# Editing a minibinder against a ribosomal protein acetyltransferase

The surface covered by the binder was largely helical, with a hydrophobic centre bordered by charged side chains and by strands near both ends of the chain. It belonged to the [ribosomal protein bS18]-alanine N-acetyltransferase of Granulicella.

Target sequence: MVVFTIRAAGVDDLAGIMLLQSTCLQVVDWSEGLWTHLLKESVNGGSLRRVWVAEADGTVVGFLAQAGVAGIADLEMVVVSGAVRGEGIGRALCVQAMLWAQERGATSMELEVRASNEVALRLYESLGFERQGVRREYYRDPVEDAVLMSAML

Starting minibinder, 74 residues: GKFNMKLLKTKLLNPKRHKKGFALLYVLKLEQDPEFYDPNEPNYFLVAYDKKGDPVELIPFIKLEDALEEMRKQ

Predicted complex (target, then binder):
């Protein structure tokens, strides 16, 4: 098993996050400006938003962005380096995010995922997420439905 | 369904003396329906909480013994 730690992202993680995002064709590309803003909020604590990184041997190998709103947490983006997939990094990122959301008083976490992404669907189901609905043609490149999922915290 | 974690062990720390300022460690086990259980996945987690009570770091483990050993080292 690859040894890794999940920790809060800081501003020094910007380059690693941007690099990983660029390798994932099916995520929304958040700008450098947006990431800079989000990372500053994460460093300051008490933010409604949180970014987590997975770190192995000093290298960022995955990240997760989440938001918190009035008892409902949102898992906004999860990216794991292709070189280390299958090592439980996405699962650990999600567990960290769900624990943090619980501590903030969230009672549920929600997400959207491409309907074809069977690996992610199975991962989320293993964490207690259940399918709640479908948004037709929600994704582009290619056009694809999103599965909506929710877990009680 | 529900996100369920079982608390297996705690350790209090002195955040003024701990090198990363941690105040509390939990060893947690992810509770899953049997159909999702895989013993080759990391289902044990060492979670560090800061003095404000926030979970700020997490290390996953496949074996409980390894999580407990890491807790003892802190």
């Amino acid at each position: 098993m690859v040894v890794f730690t999940i920790r809060a992202a800081g501003v020094d993680d910007l380059a690693g996050i941007m690099l990983l995002q660029s390798t994932c064709l099916q995520v929304v590309d958040w700008s450098e400006g947006l990431w800079t803003h989000l990372l500053k909020e994460s460093v300051n604590g008490g933010s409604l938003r949180r970014v987590w990184v997975a770190e192995a041997d000093g290298t960022v190998v995955g990240f997760l962005a989440q938001a918190g709103v009035a008892g409902i947490a949102d898992l906004e983006m999860v990216v794991v380096s292709g070189a280390v997939r299958g090592e439980g990094i996405g699962r650990a990122l999600c567990v960290q995010a769900m624990l943090w959301a619980q501590e903030r008083g969230a009672t549920s976490m929600e997400l959207e995922v491409r309907a074809s992404n069977e690996v992610a669907l199975r991962l989320y189901e293993s964490l207690g997420f259940e399918r709640q609905g479908v948004r037709r043609e929600y994704y582009r490149d290619p056009v694809e439905d999103a599965v909506l999922m929710s877990a009680m915290l | 369904g529900k996100f369920n974690m079982k608390l297996l062990k705690t350790k209090l720390l002195n955040p003024k003396r701990h090198k990363k300022g941690f105040a509390l460690l939990y060893v947690l086990k992810l509770e899953q329906d049997p159909e999702f259980y895989d013993p080759n996945e990391p289902n044990y987690f060492l979670v560090a909480y800061d003095k404000k009570g926030d979970p700020v770091e997490l290390i996953p483990f496949i074996k409980l013994e390894d999580a407990l050993e890491e807790m003892r080292k802190q």

None of these binders was made or tested, and all structures and outcomes were computed. Each variant was built on the best design so far, called the baseline, and compared with it.

## Q32E/E57D

The Q32E/E57D variant's predicted grip was looser than the baseline's. Binder Gln32, in a loop, had hydrogen-bonded to target Arg91 and the Ser126 backbone; glutamate formed a salt bridge with Arg91 but lost the backbone bond. On binder strand 4, the shorter Asp57 scarcely reached target Thr5 and Arg7, where Glu57 had rested. Neither edit was kept.

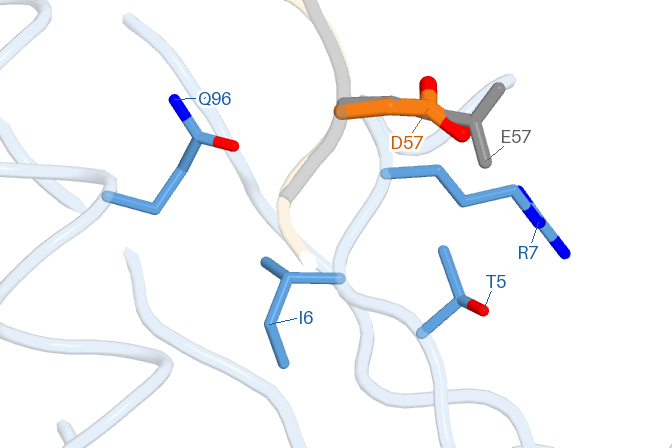
E57D near target Thr5, Ile6, Arg7 and Gln96, with the old side chain gray, the new one orange and target residues blue. These views use one predicted model apiece and draw its polar contacts as dashes; the text counts only contacts that most of the models share.

## F3Y/E57A

Owing to F3Y/E57A, the modelled complex weakened. Binder Phe3, in the N-terminal loop, had nestled among target Val95, Met98, Leu99 and Leu153. A hydroxyl may suit that nonpolar patch poorly, and alanine lacks the reach of binder Glu57, but the variant could not be placed reliably enough to check either idea. The baseline stood.

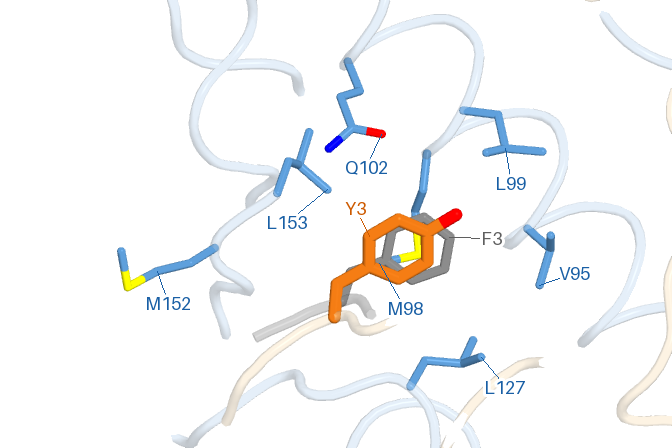
F3Y among target Val95, Met98, Leu99 and Leu153.

## F36E/P55I

F36E/P55I left the predicted hold far looser and was discarded. Both edits fell in binder loops: Phe36 had lain against target Glu125 and Ser126, and Pro55 against target Leu99, Trp100 and Glu103. No dependable pose emerged, so repulsion from Glu125 and the loss of proline's rigidity remained only possible causes.

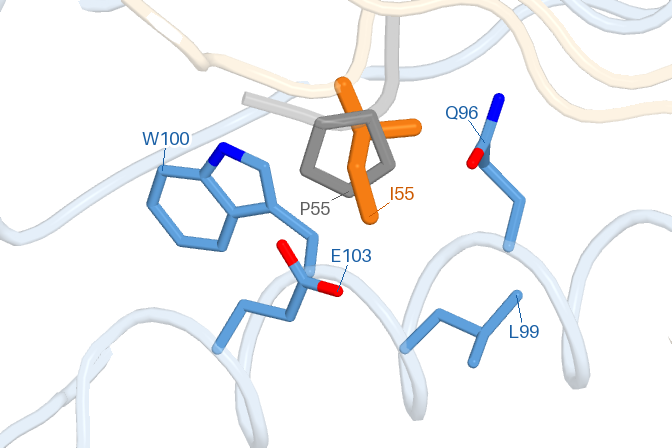
P55I beside target Gln96, Leu99, Trp100 and Glu103.

## F3Y/E57K/I62K

The set F3Y/E57K/I62K underperformed the baseline in predicted binding. Binder Tyr3 retained only target Met98 from the patch that phenylalanine had covered, and lost the backbone bond to Met152. Binder Lys57 kept target Thr5 but left Arg7, plausibly through charge repulsion, while Lys62 in a binder loop only grazed target Met1, which isoleucine had leaned on. The edits were dropped.

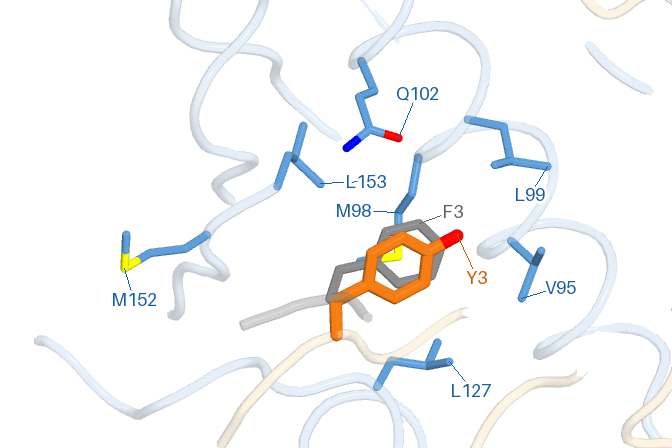
F3Y with target Val95, Met98, Leu99 and Met152.

## P42K/K51A

The expected effect of P42K/K51A was stronger binding. Binder loop residue Pro42 had touched target Gly88. Lysine instead reached target Phe4 and hydrogen-bonded to the Glu87 backbone, preserving its own backbone bond to Arg91. Neighbouring binder Glu41 gained a salt bridge with that arginine. Loop position 51 had no lasting target contact either way, making P42K the likelier contributor, though it was not tried alone. Both edits entered the baseline.

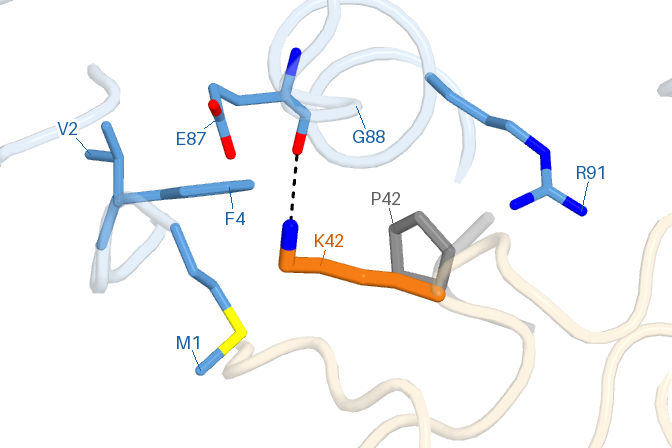
P42K near target Phe4, Glu87, Gly88 and Arg91.

## Y26Q/L30F

The Y26Q/L30F variant's computed grip was tighter, and both edits were carried forward. On binder strand 2, Phe30 met target Leu127 as leucine had, while position 26 made no steady contact before or after. Binder Glu41 settled against target Arg91, and binder Lys42 left target Phe4. These small shifts did not clearly explain the gain.

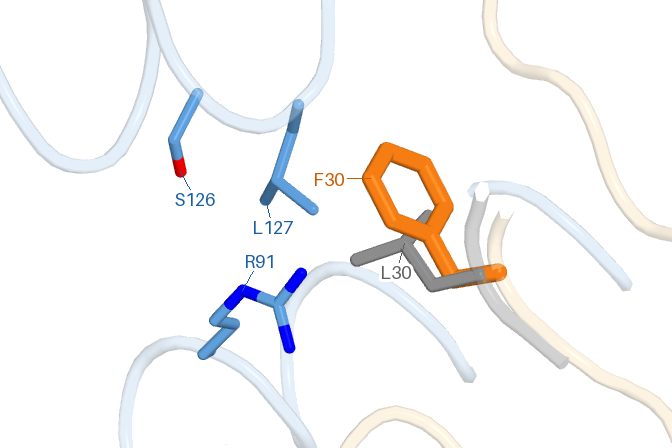
L30F near target Arg91, Ser126 and Leu127.

## M5W/F30V/D54W

With M5W/F30V/D54W, the modelled complex weakened greatly. On binder strand 1, Trp5 reached target Leu99 and Gln102, where methionine had made little contact. However, binder Val30 exchanged packing against target Leu127 for a backbone bond to Ser126, and binder loop residue Trp54 lay on target Trp100 and Arg104 without aspartate's salt bridge. Binder Leu28 and Gln32 also lost their contacts, suggesting that strand 2 had slipped. The baseline was retained.

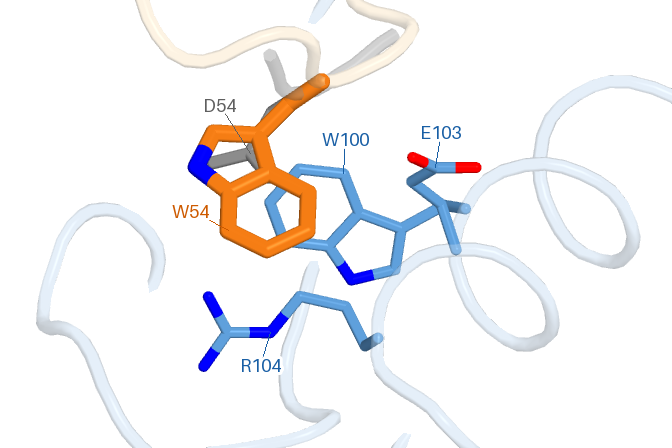
D54W beside target Trp100, Glu103 and Arg104.

## F30K/E57D

F30K/E57D left the computed hold much looser and was rejected. Binder Lys30 abandoned target Leu127 for a salt bridge with Glu130, and binder Asp57 lost the packing against target Thr5. Target Leu99 now met binder Leu25 in place of Leu28, and binder Gln32 lost its hydrogen bonds. The new ion pair apparently could not offset the disturbed packing.

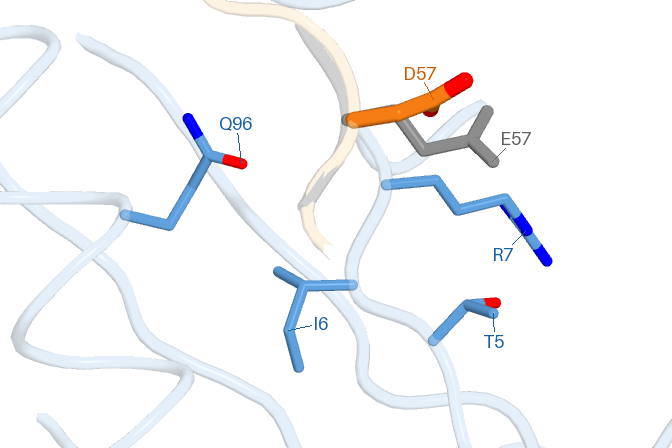
E57D beside target Thr5, Ile6, Arg7 and Gln96.

## L28V/F45V

L28V/F45V fell far below the baseline in predicted binding. Binder Leu28 on strand 2 had covered target Leu99, and binder Phe45 on strand 3 had covered target Val95. Neither valine held a contact, probably because it was too short despite being hydrophobic. Contacts from binder Gln32 and Glu57 disappeared too, and the pair was dropped.

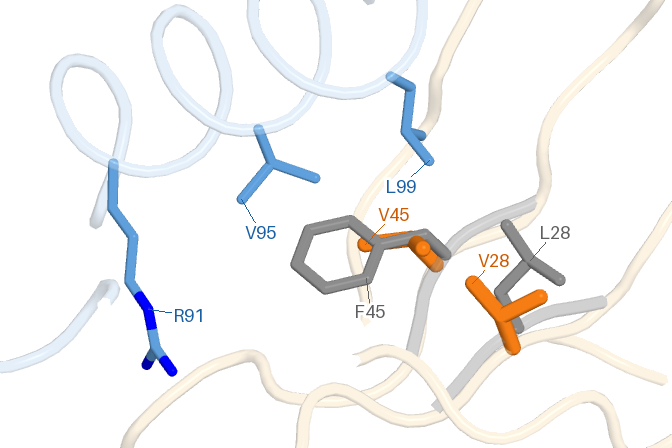
L28V and F45V near target Arg91, Val95 and Leu99.

## K2R/L12P/F30L

K2R/L12P/F30L was expected to strengthen binding, and it became the baseline. In the binder's N-terminal loop, Arg2 kept lysine's contact with target Met152 and added a hydrogen bond to the Leu153 backbone, a natural role for a guanidinium group. Restored binder Leu30 still met target Leu127, and position 12 on strand 1 stayed out of contact. Binder Lys42 regained target Phe4 and formed a salt bridge with Glu87, although binder Asp54 drew near the like-charged target Glu103. No single edit could be credited.

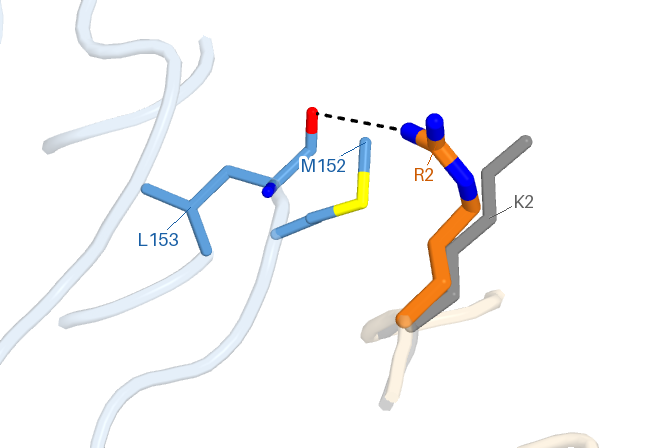
K2R beside target Met152 and Leu153.

## R2G/Q74R

The R2G/Q74R variant's predicted grip was about the same as before. Binder Gly2 gave up arginine's contacts with target Met152 and Leu153, and binder Gly1 lost its bonds to target Glu130 and Met152. The binder's C-terminal position 74 remained unengaged. The contacts did not explain why these losses cost so little. The baseline stayed unchanged.

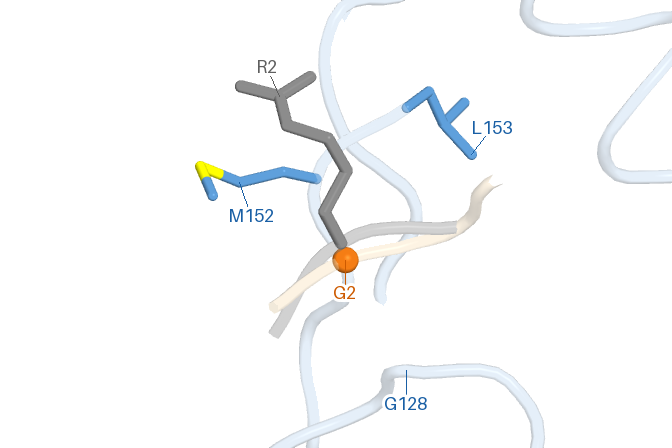
R2G near target Gly128, Met152 and Leu153.

## L28S/F36Y

Owing to L28S/F36Y, the computed complex weakened sharply. The binder's small, polar Ser28 no longer covered target Leu99, and its Tyr36 left target Glu125 and Ser126. Binder Leu30 and Gln32 also lost their partners as binder Leu25 moved onto Leu99, again suggesting a shifted pose. Neither edit was retained.

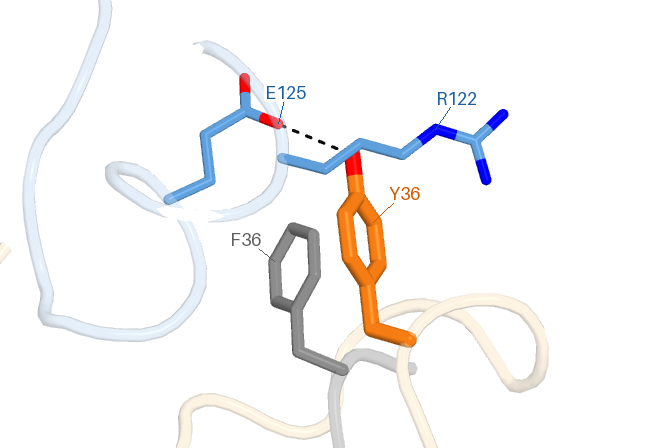
F36Y near target Arg122 and Glu125, with the old binder laid onto the new pose.

## F36M/F45V

F36M/F45V left the modelled hold looser and was set aside. Binder Met36 preserved the ring's contacts with target Glu125 and Ser126, whereas binder Val45 lost those with target Ala92 and Val95. The shortened side chain on strand 3 was therefore the more plausible cause.

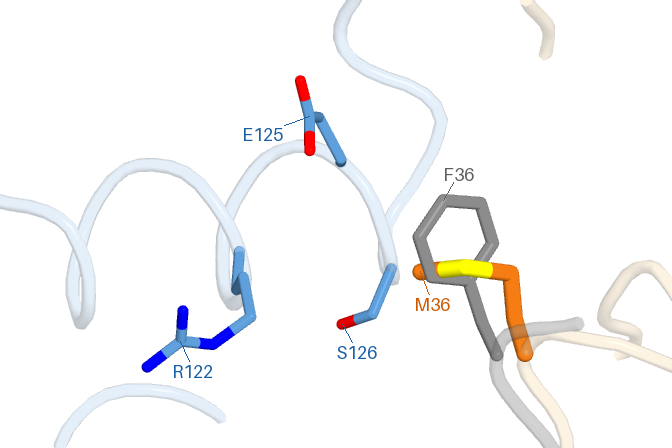
F36M beside target Arg122, Glu125 and Ser126.

## L28E/L30I

The pair L28E/L30I greatly underperformed the baseline in the predictions and was discarded. Binder Glu28 withdrew from target Leu99, as a charge facing a nonpolar surface might. Binder Ile30 traded target Leu127 for a backbone bond to Ser126. The hydrogen bonds of binder Gln32 broke, and binder Phe36 parted from target Glu125.

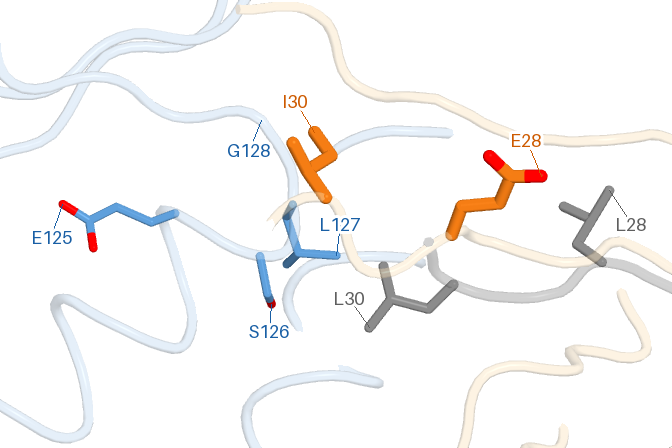
L28E and L30I near target Glu125, Ser126, Leu127 and Gly128, with the old binder laid onto the new pose.

## L30I/E57V

The predicted effect of L30I/E57V was weaker binding. Binder Ile30 only brushed target Leu127, binder Val57 hardly reached target Thr5 and Arg7, and binder Gln32 again lost its hydrogen bonds. Both new side chains branch next to the backbone, which may have made them poorer fits than leucine and glutamate. The baseline stood.

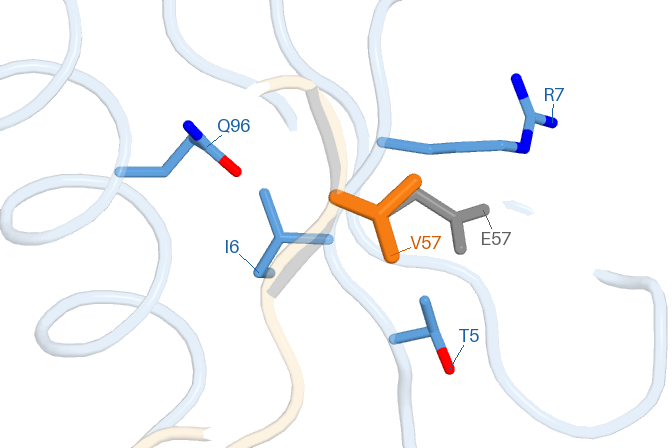
E57V near target Thr5, Ile6, Arg7 and Gln96.

## R2Y/F3I

The R2Y/F3I variant's modelled grip was looser. Binder Tyr2 stayed against target Met152 but lacked arginine's bond to Leu153. Binder Ile3 kept only target Met98, suggesting that it could not fill the space of the phenyl ring. Binder Leu30 also came away from target Leu127. Neither edit was adopted.

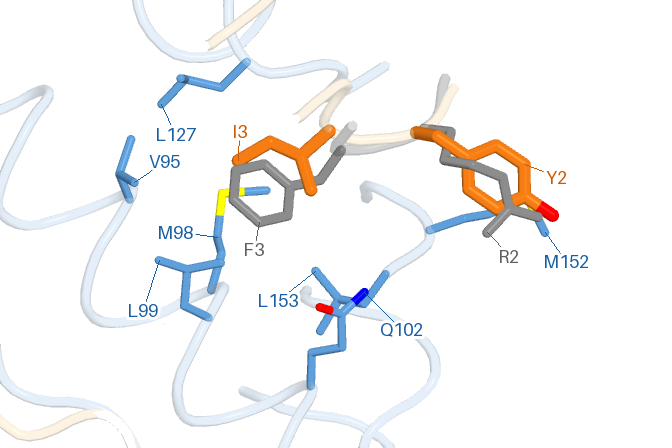
R2Y and F3I among target Val95, Met98, Leu99, Met152 and Leu153.

## Q32D/E41D

With Q32D/E41D, the predicted complex weakened. Binder Asp32, shorter than glutamine and lacking its amide donor, lost the bonds to target Arg91 and Ser126. Binder loop residue Asp41 preserved the Arg91 salt bridge, but adjacent Lys42 lost its contacts with target Phe4 and Arg91. Extra negative charge near the arginine seemed insufficient, and the baseline remained.

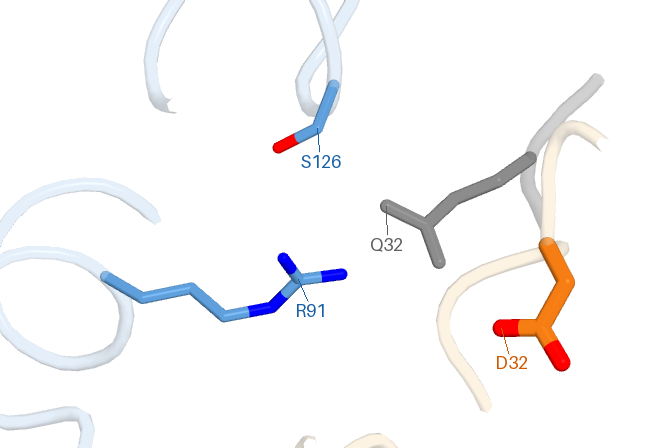
Q32D near target Arg91 and Ser126.

## F3I/L58K

F3I/L58K left the expected hold far looser and was not kept. Binder Leu58 on strand 4 had paired its backbone with target Ile6 and tucked against Ile6, Val95 and Gln96. Placing a charge there while removing the ring of binder Phe3 may have spoiled both hydrophobic sites, though the pose was too uncertain to confirm this.

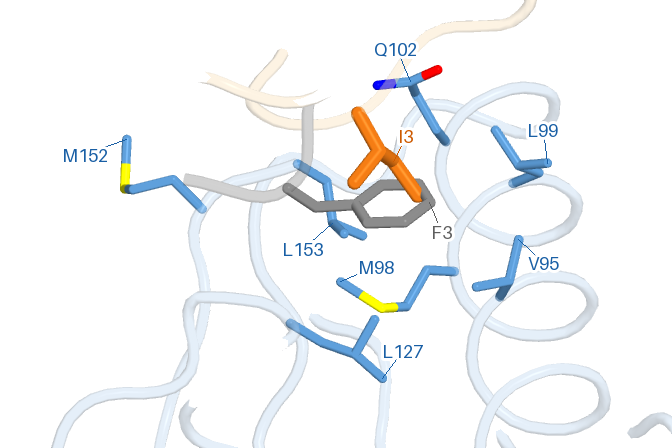
F3I among target Val95, Met98, Leu99 and Leu153.

## The resulting design and what the target wants

The best design came from the K2R/L12P/F30L variant and was predicted to bind far better than the start. It carried K2R, L12P, Y26Q, P42K and K51A, with position 30 back at leucine.

Final sequence: GRFNMKLLKTKPLNPKRHKKGFALLQVLKLEQDPEFYDPNEKNYFLVAYDAKGDPVELIPFIKLEDALEEMRKQ

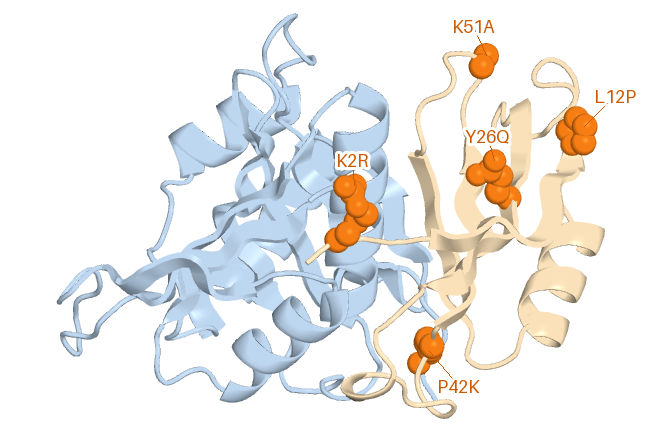
The whole final complex, with the target pale blue, the binder pale orange and side chains that differ from the start as orange spheres.

The predictions favored large hydrophobic side chains over target Val95, Met98, Leu99 and Leu127: in the binder, phenylalanine at 3 and 45, leucine at 28 and 58, and leucine or phenylalanine at 30. Because edits always came in groups, these preferences were inferred rather than isolated.

Around that centre, they favored long polar side chains. Binder Gln32 and Glu41 engaged target Arg91, binder Lys42 reached target Glu87, and binder Glu57 lay along target Thr5 and Arg7. Binder Phe36, Asp54 and Pro55 completed the rim, while Arg2 appeared dispensable.

They disfavored variants with small or charged residues in the hydrophobic centre, tyrosine or isoleucine at binder position 3, valine or isoleucine at 30, acids at 32, or shorter side chains at 57. A new salt bridge or hydrogen bond did not rescue predicted binding when the central packing was lost.